# Reading an antibody interface with YhbY

The starting design is an antibody Fv, a pair of heavy and light variable domains, set against the ribosome assembly RNA-binding protein YhbY from Fluviispira. Every structure and binding outcome here is computed, not measured.

Target: MARDIKQHKFSEILSSEQKAKLKGKAHHLKSTVQVGSQGFSETVVKEILLALEKHELIKVQLPGNSDAEAKNSQKDEIAQLLPKHTHVIGRIGRSLILYFEKEPSEAKITLKSL

Starting design: VH: EVQLVESGGGLVQPKGSLKLSCAASGFTISKYIMNWVRQAPGKGLEWVARIQNRGGKIVTYYADSVKDRFTISRDDSQSMLYLQMNNLKTEDTAMYYCVRYKSSYWGQGTSVTVSS VL: DIQMTQSPASLSASVGETVTITCRASGNIYDLVAWFQQKQGKSPQLLVYNSGYLEDGVPSRFSGSGSGTQYSLKINSLQPEDFGSYYCQHFSPSSWTFGGGTKLEIK

Numbering is sequential along each chain. Binder residues are marked heavy or light, and all others belong to the target.

The heavy chain sits on the helix bearing Ser73, Glu77 and Gln80. The light chain covers another helix, from Glu42 to Leu49, and reaches Lys84 in a loop. Each variant is compared with the template, the best design so far.

## Heavy p.Ile33Asn and p.Arg54Glu

Q: Heavy Ile33 (CDR-H1) packs against Gln80 and bonds to it through its backbone. Heavy Arg54 (CDR-H2) forms a salt bridge with Glu77. Can these swaps be regarded as beneficial?

A: No, they are predicted to be severely detrimental, and the template stays. No reliable pose emerges. Glutamate may repel Glu77, and asparagine offers less nonpolar surface, but their effects cannot be separated.

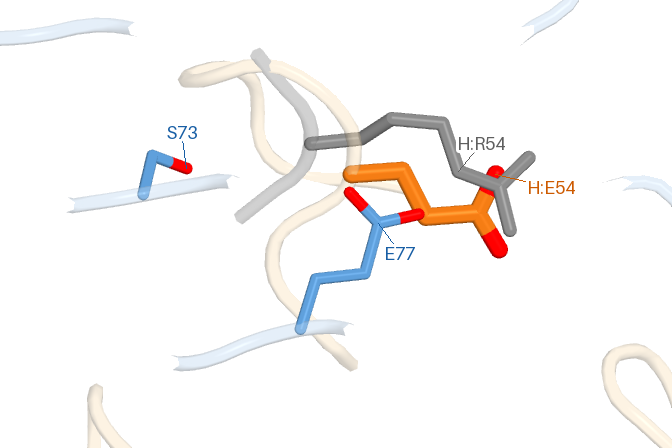
Heavy p.Arg54Glu near Ser73 and Glu77, with the old side chain gray, the new one orange and target residues blue. Throughout, dashed lines are the polar contacts of just the one model drawn; the text counts only contacts that most of the models share.

## Light p.Gly52Lys and p.Pro93Ala

Q: Light Gly52 (CDR-L2) has no lasting contact, while light Pro93 (CDR-L3) rests on Ser41 and Glu42. Would you expect these swaps to destabilise the complex?

A: No, it is predicted to be stabilised, and this becomes the template. Light Lys52 forms a salt bridge with Glu106. Light Ala93 gains a backbone hydrogen bond to Glu42, plausibly because alanine has the amide hydrogen that proline lacks. Light Ser94 also bonds to Glu42, though light Phe91 leaves Leu81.

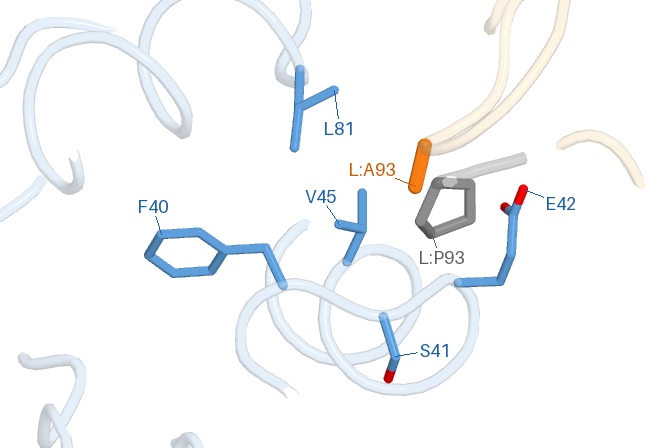
Light p.Pro93Ala beside Ser41 and Glu42.

## Light p.Tyr49Arg and p.Ser92Pro

Q: Light Tyr49, a framework residue, lies against Lys84 and His85, and light Ser92 hydrogen-bonds to Glu42. Would replacing them be a step backward?

A: No, the prediction is more like standing still, so the template stays. The pose shifts, with light Arg49 only grazing the loop and light Pro92 resting on Glu42. New CDR-L1 packing around Glu42 may offset lost heavy-chain contacts.

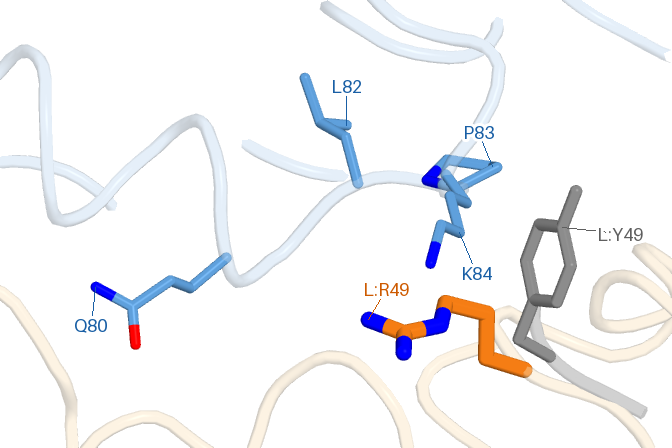
Light p.Tyr49Arg near Pro83 and Lys84, with the old binder laid onto the new pose.

## Heavy p.Tyr101Gly and p.Lys102Asp

Q: Both CDR-H3 residues pack against Gln80, and heavy Lys102 also bonds to the backbone of Leu82 and Pro83. What do the swaps do to the strength of the complex?

A: Nothing notable is predicted, and the template is unchanged. Heavy Gly101 loses contact, but heavy Asp102 and heavy Ser104 now hydrogen-bond to Lys84, perhaps compensating.

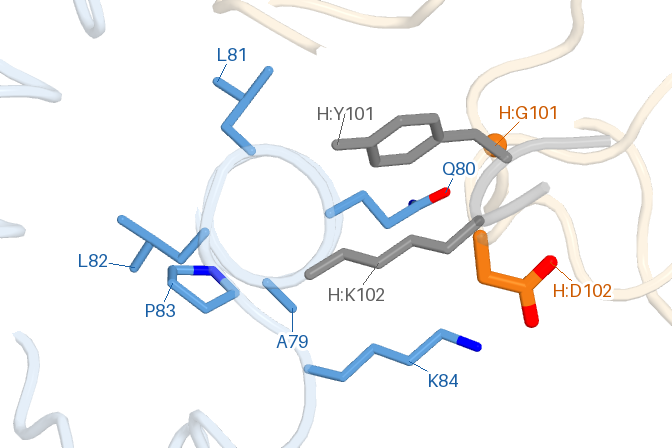
Heavy p.Tyr101Gly and p.Lys102Asp along the stretch from Ala79 to Lys84.

## Heavy p.Gly56Leu, light p.Tyr49Thr and light p.Ser94Arg

Q: Heavy Gly56 bonds to Ser73 through its backbone, light Tyr49 contacts Lys84 and His85, and light Ser94 bonds to Glu42. Do these swaps push affinity up or down?

A: Neither direction, the prediction suggests, so the template stays. In a shifted pose, heavy Leu56 meets Glu69, light Thr49 brushes Pro83 and light Arg94 finds no steady partner. A new salt bridge from light Asp31 to Lys46 may help balance the losses.

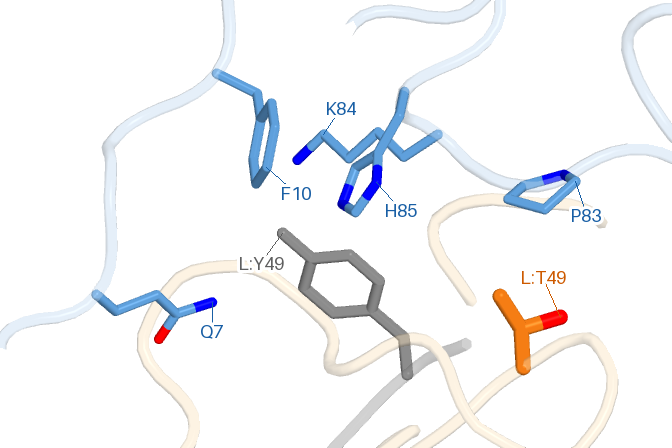
Light p.Tyr49Thr near Pro83, Lys84 and His85.

## Heavy p.Ile33Pro and p.Lys102Thr

Q: Heavy Ile33 holds Gln80, and heavy Lys102 bonds to the loop backbone just beyond it. Is binding diminished in this variant?

A: Yes, predicted binding is greatly diminished, and the swaps are dropped. No dependable pose is found. Proline cannot donate a backbone hydrogen bond and may distort CDR-H1. It is the likelier culprit, since an earlier variant tolerates losing the lysine.

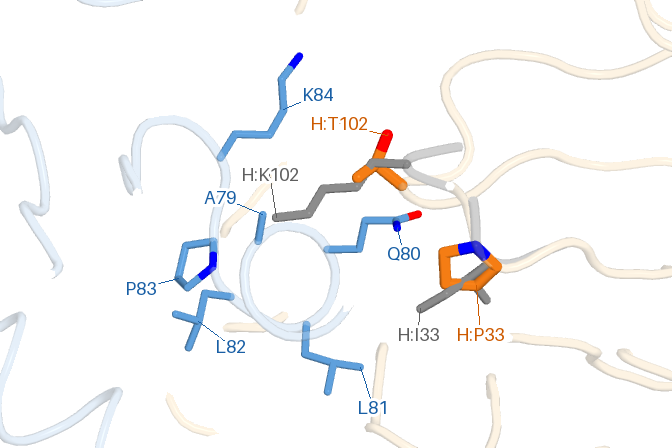
Heavy p.Ile33Pro and p.Lys102Thr near Gln80, Leu82 and Pro83, with the variant laid onto the earlier pose.

## Heavy p.Arg50Ile and light p.Tyr30Leu

Q: Heavy Arg50 just reaches Leu81, while light Tyr30 (CDR-L1) packs against Lys46 and Leu50. Can this pair of swaps be considered beneficial?

A: Yes, it is predicted to be beneficial and gives the new template. Light Leu30 settles on Lys46 and Leu49, a largely nonpolar surface that plausibly suits it. Heavy Ile50 makes no steady contact, but its loop finds new partners: heavy Arg54 bonds to the Phe40 backbone, and heavy Gly55 trades Ser73 for Glu77. Either swap could be responsible.

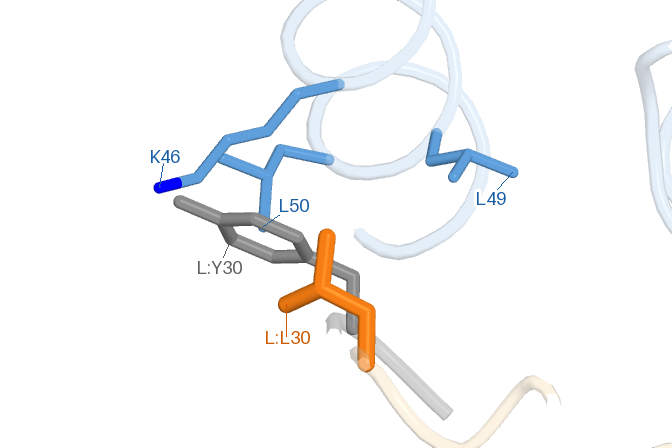
Light p.Tyr30Leu beside Lys46, Leu49 and Leu50.

## Heavy p.Tyr32Phe, heavy p.Gly56Pro and light p.Tyr53Ile

Q: Heavy Tyr32 rests on Gln80, heavy Gly56 skims Ser73, and light Tyr53 lies against Gln7, Phe10 and His85. Would you expect the swaps to destabilise the complex?

A: No, predicted stability stays about the same, and so does the template. The heavy replacements keep their predecessors' contacts. Light Ile53 retains only Phe10, which may be enough here.

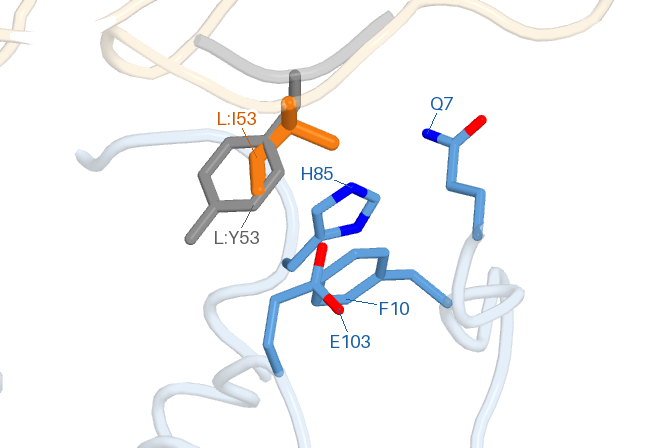
Light p.Tyr53Ile near Gln7, Phe10 and His85.

## Heavy p.Ile33Glu and light p.Tyr49Gly

Q: Heavy Ile33 grips Gln80, and light Tyr49 contacts Lys84 and His85. Would this variant be a step backward?

A: Yes, predicted binding worsens sharply, and the template stays. The binder adopts a different pose, with heavy Glu33 scarcely reaching Gln80 and light Gly49 out of contact. Variants with other replacements for the tyrosine hold their ground, so suspicion falls more on losing the isoleucine.

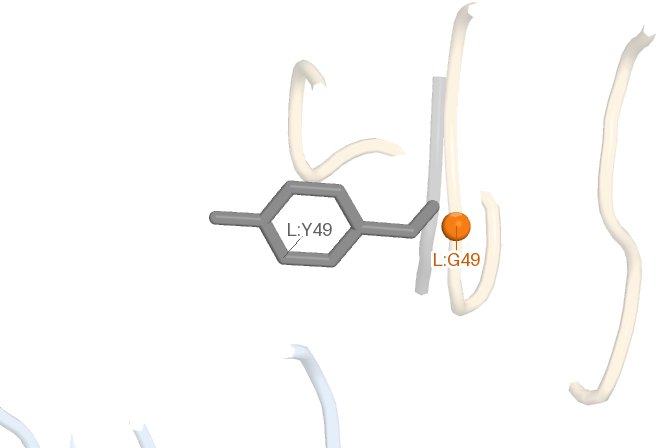
Light p.Tyr49Gly, with the old binder laid onto the new pose and no target residue close enough to draw.

## Heavy p.Tyr32Asp, p.Tyr101Asn and p.Ser104Pro

Q: Heavy Tyr32 packs against Gln80, heavy Tyr101 only brushes it, and heavy Ser104 bonds to Lys84. What do these swaps do to the complex?

A: They are predicted to strengthen it, and all enter the template. Heavy Asp32 hydrogen-bonds to Gln80, whose amide is a natural partner for a carboxylate. Heavy Asn101 remains marginal, heavy Pro104 loses contact, and heavy Arg54 gains packing on Leu81. The new bond is a plausible cause, though not an isolated one.

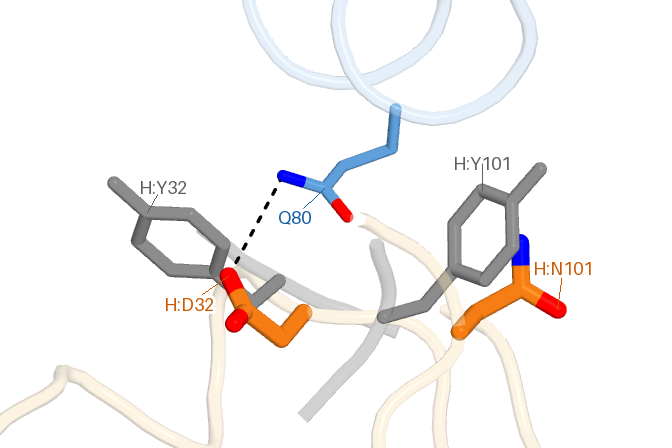
Heavy p.Tyr32Asp and p.Tyr101Asn around Gln80.

## Heavy p.Asp32Leu and p.Arg54Lys

Q: Heavy Asp32 bonds to Gln80, while heavy Arg54 engages Phe40, Glu77 and Leu81. In your opinion, does affinity go up or down?

A: Down, by prediction, so the template stays. Heavy Leu32 merely packs against Gln80, and heavy Lys54 against Glu77. Lysine keeps the charge, but apparently cannot bridge several partners as arginine's broad guanidinium group does.

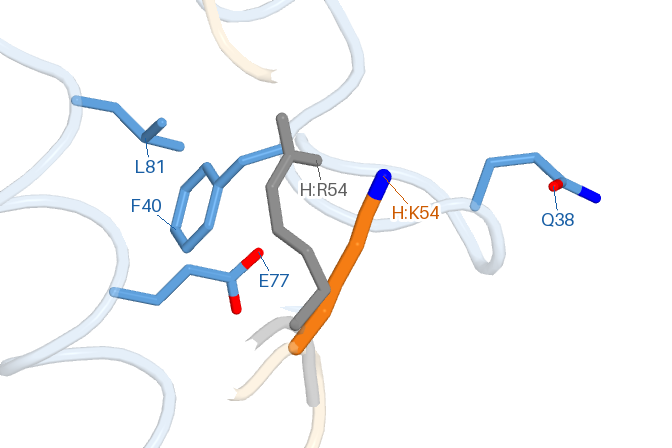
Heavy p.Arg54Lys near Phe40, Glu77 and Leu81.

## Light p.Asn50Tyr and p.Tyr53Arg

Q: Light Asn50 bonds to the Lys84 backbone, and light Tyr53 rests on Phe10, His85 and Glu103. Is binding diminished by these swaps?

A: Yes, it is predicted to be, and neither is kept. Light Tyr50 reaches Leu49, Glu53, Pro83 and Phe100, while light Arg53 meets Phe10, Phe100 and the Glu101 backbone. These gains may not repay the lost Lys84 bond, lost packing on Leu81, and light Asp56 approaching the like-charged Glu12.

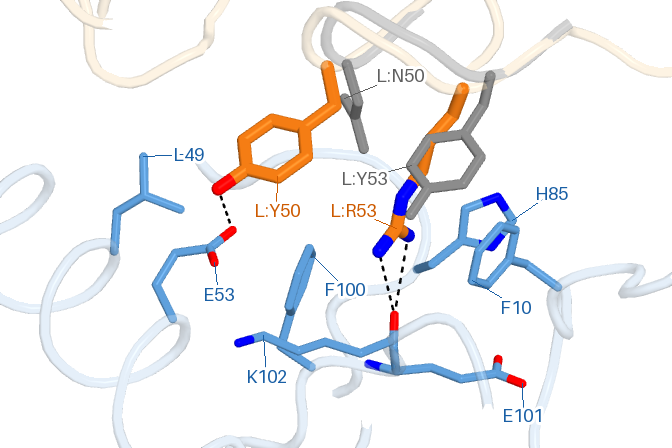
Light p.Asn50Tyr and p.Tyr53Arg among Phe10, Leu49, Glu53 and Phe100.

## Heavy p.Lys102Trp and light p.Ala93Phe

Q: Heavy Lys102 bonds to the backbone of Ala79, Leu82 and Pro83, and light Ala93 sits on Glu42. Can these swaps be regarded as beneficial?

A: No, they are predicted to be detrimental, and the template stays. Both rings pack against Leu81 and nearby residues, but heavy Asp32 and heavy Ile33 lose their bonds to Gln80, and light Phe91 leaves Leu81. The added bulk probably displaces existing contacts.

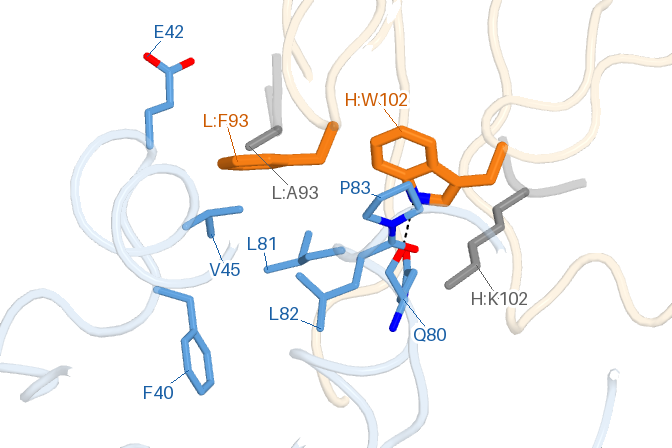
Heavy p.Lys102Trp and light p.Ala93Phe around Glu42, Val45, Gln80 and Leu81.

## Heavy p.Gly55Ala and light p.Leu54His

Q: Heavy Gly55 bonds to Glu77 through its backbone, and light Leu54 grazes Gln7. Would you expect this variant to be less stable as a complex?

A: No, predicted stability is much the same, leaving the template in place. Both contacts persist, probably because one uses the backbone and the other is peripheral.

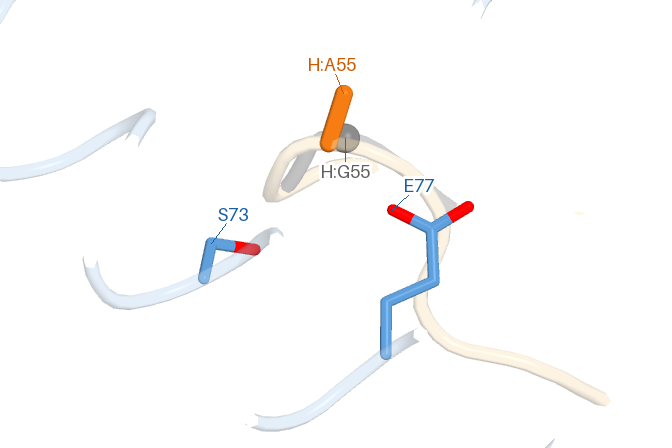
Heavy p.Gly55Ala near Ser73 and Glu77.

## Heavy p.Lys31Tyr, heavy p.Ile33His and light p.Leu32Phe

Q: Heavy Lys31 skims Asp76 and Gln80, heavy Ile33 holds Gln80, and light Leu32 packs against Leu49 and Pro83. Would these swaps be a step backward?

A: Yes, predicted binding worsens, and they are dropped. The replacements keep nearly the same contacts, although light Phe91 loses Leu81. The contacts do not clearly explain the decline.

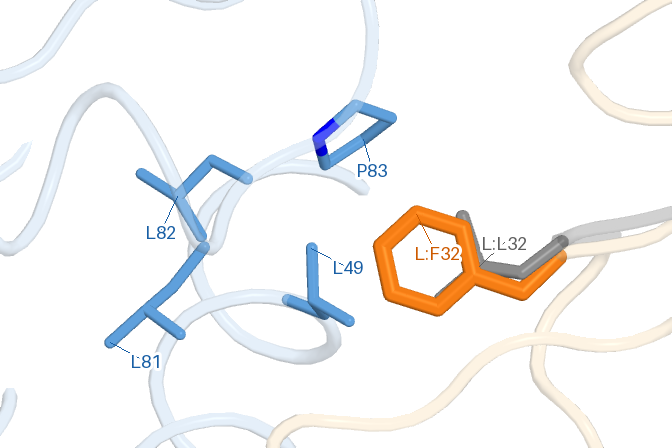
Light p.Leu32Phe beside Leu49, Leu81 and Pro83.

## Heavy p.Asp32Tyr and light p.Tyr53Phe

Q: Heavy Asp32 bonds to Gln80, and light Tyr53 lies on Phe10, His85 and Glu103. What do the swaps do to the strength of the complex?

A: They are predicted to weaken it, so the template stays. Light Phe53 preserves the packing, but heavy Tyr32 gives up the hydrogen bond, and heavy Arg54 leaves Leu81. This supports a role for the aspartate.

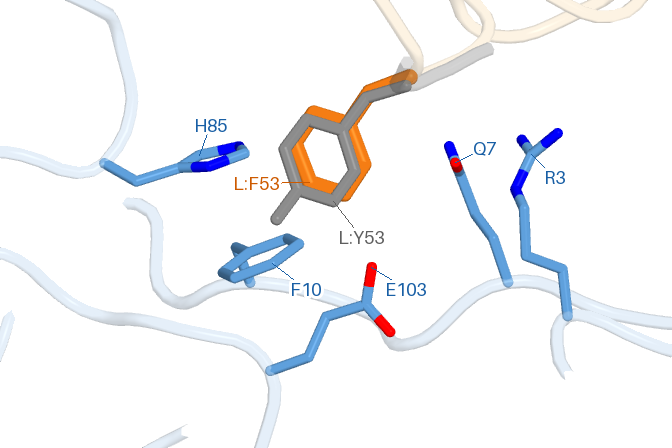
Light p.Tyr53Phe near Gln7, Phe10, His85 and Glu103.

## The final design and what YhbY asks of a binder

The best design carries heavy p.Tyr32Asp, p.Arg50Ile, p.Tyr101Asn and p.Ser104Pro with light p.Tyr30Leu, p.Gly52Lys and p.Pro93Ala. It is predicted to bind far better than the start, with a confidently modelled interface.

Final design: VH: EVQLVESGGGLVQPKGSLKLSCAASGFTISKDIMNWVRQAPGKGLEWVAIIQNRGGKIVTYYADSVKDRFTISRDDSQSMLYLQMNNLKTEDTAMYYCVRNKSPYWGQGTSVTVSS VL: DIQMTQSPASLSASVGETVTITCRASGNILDLVAWFQQKQGKSPQLLVYNSKYLEDGVPSRFSGSGSGTQYSLKINSLQPEDFGSYYCQHFSASSWTFGGGTKLEIK

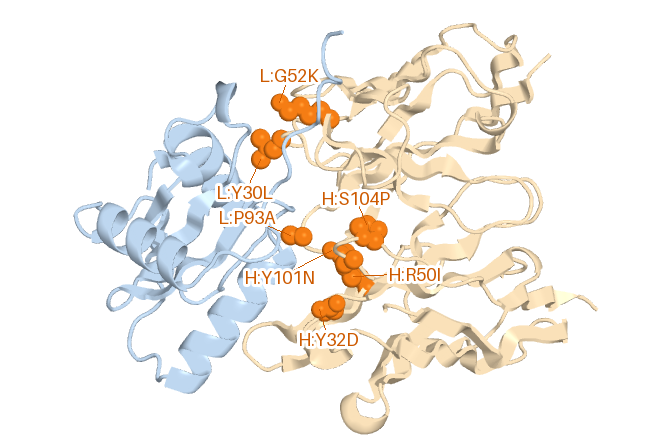
The final complex, with the target pale blue, the binder pale orange and side chains that differ from the start as orange spheres.

The predictions favor a heavy chain anchored on Gln80 and Glu77, with aspartate at heavy 32 for hydrogen bonding, isoleucine at heavy 33 for packing and arginine at heavy 54 for a salt bridge. Heavy Lys102 bonds to the adjoining backbone, though it appears more replaceable.

On the light chain, they favor leucines at 30 and 32 against the Leu49 patch, asparagine at 50 for the Lys84 backbone, lysine at 52 opposite Glu106, and small residues at 92 to 94 around Glu42.

They argue against replacing heavy Ile33 or heavy Arg54, crowding Leu81 with large rings, or trading hydrogen bonds for extra packing. Because the swaps come in groups, each single-position preference remains an inference.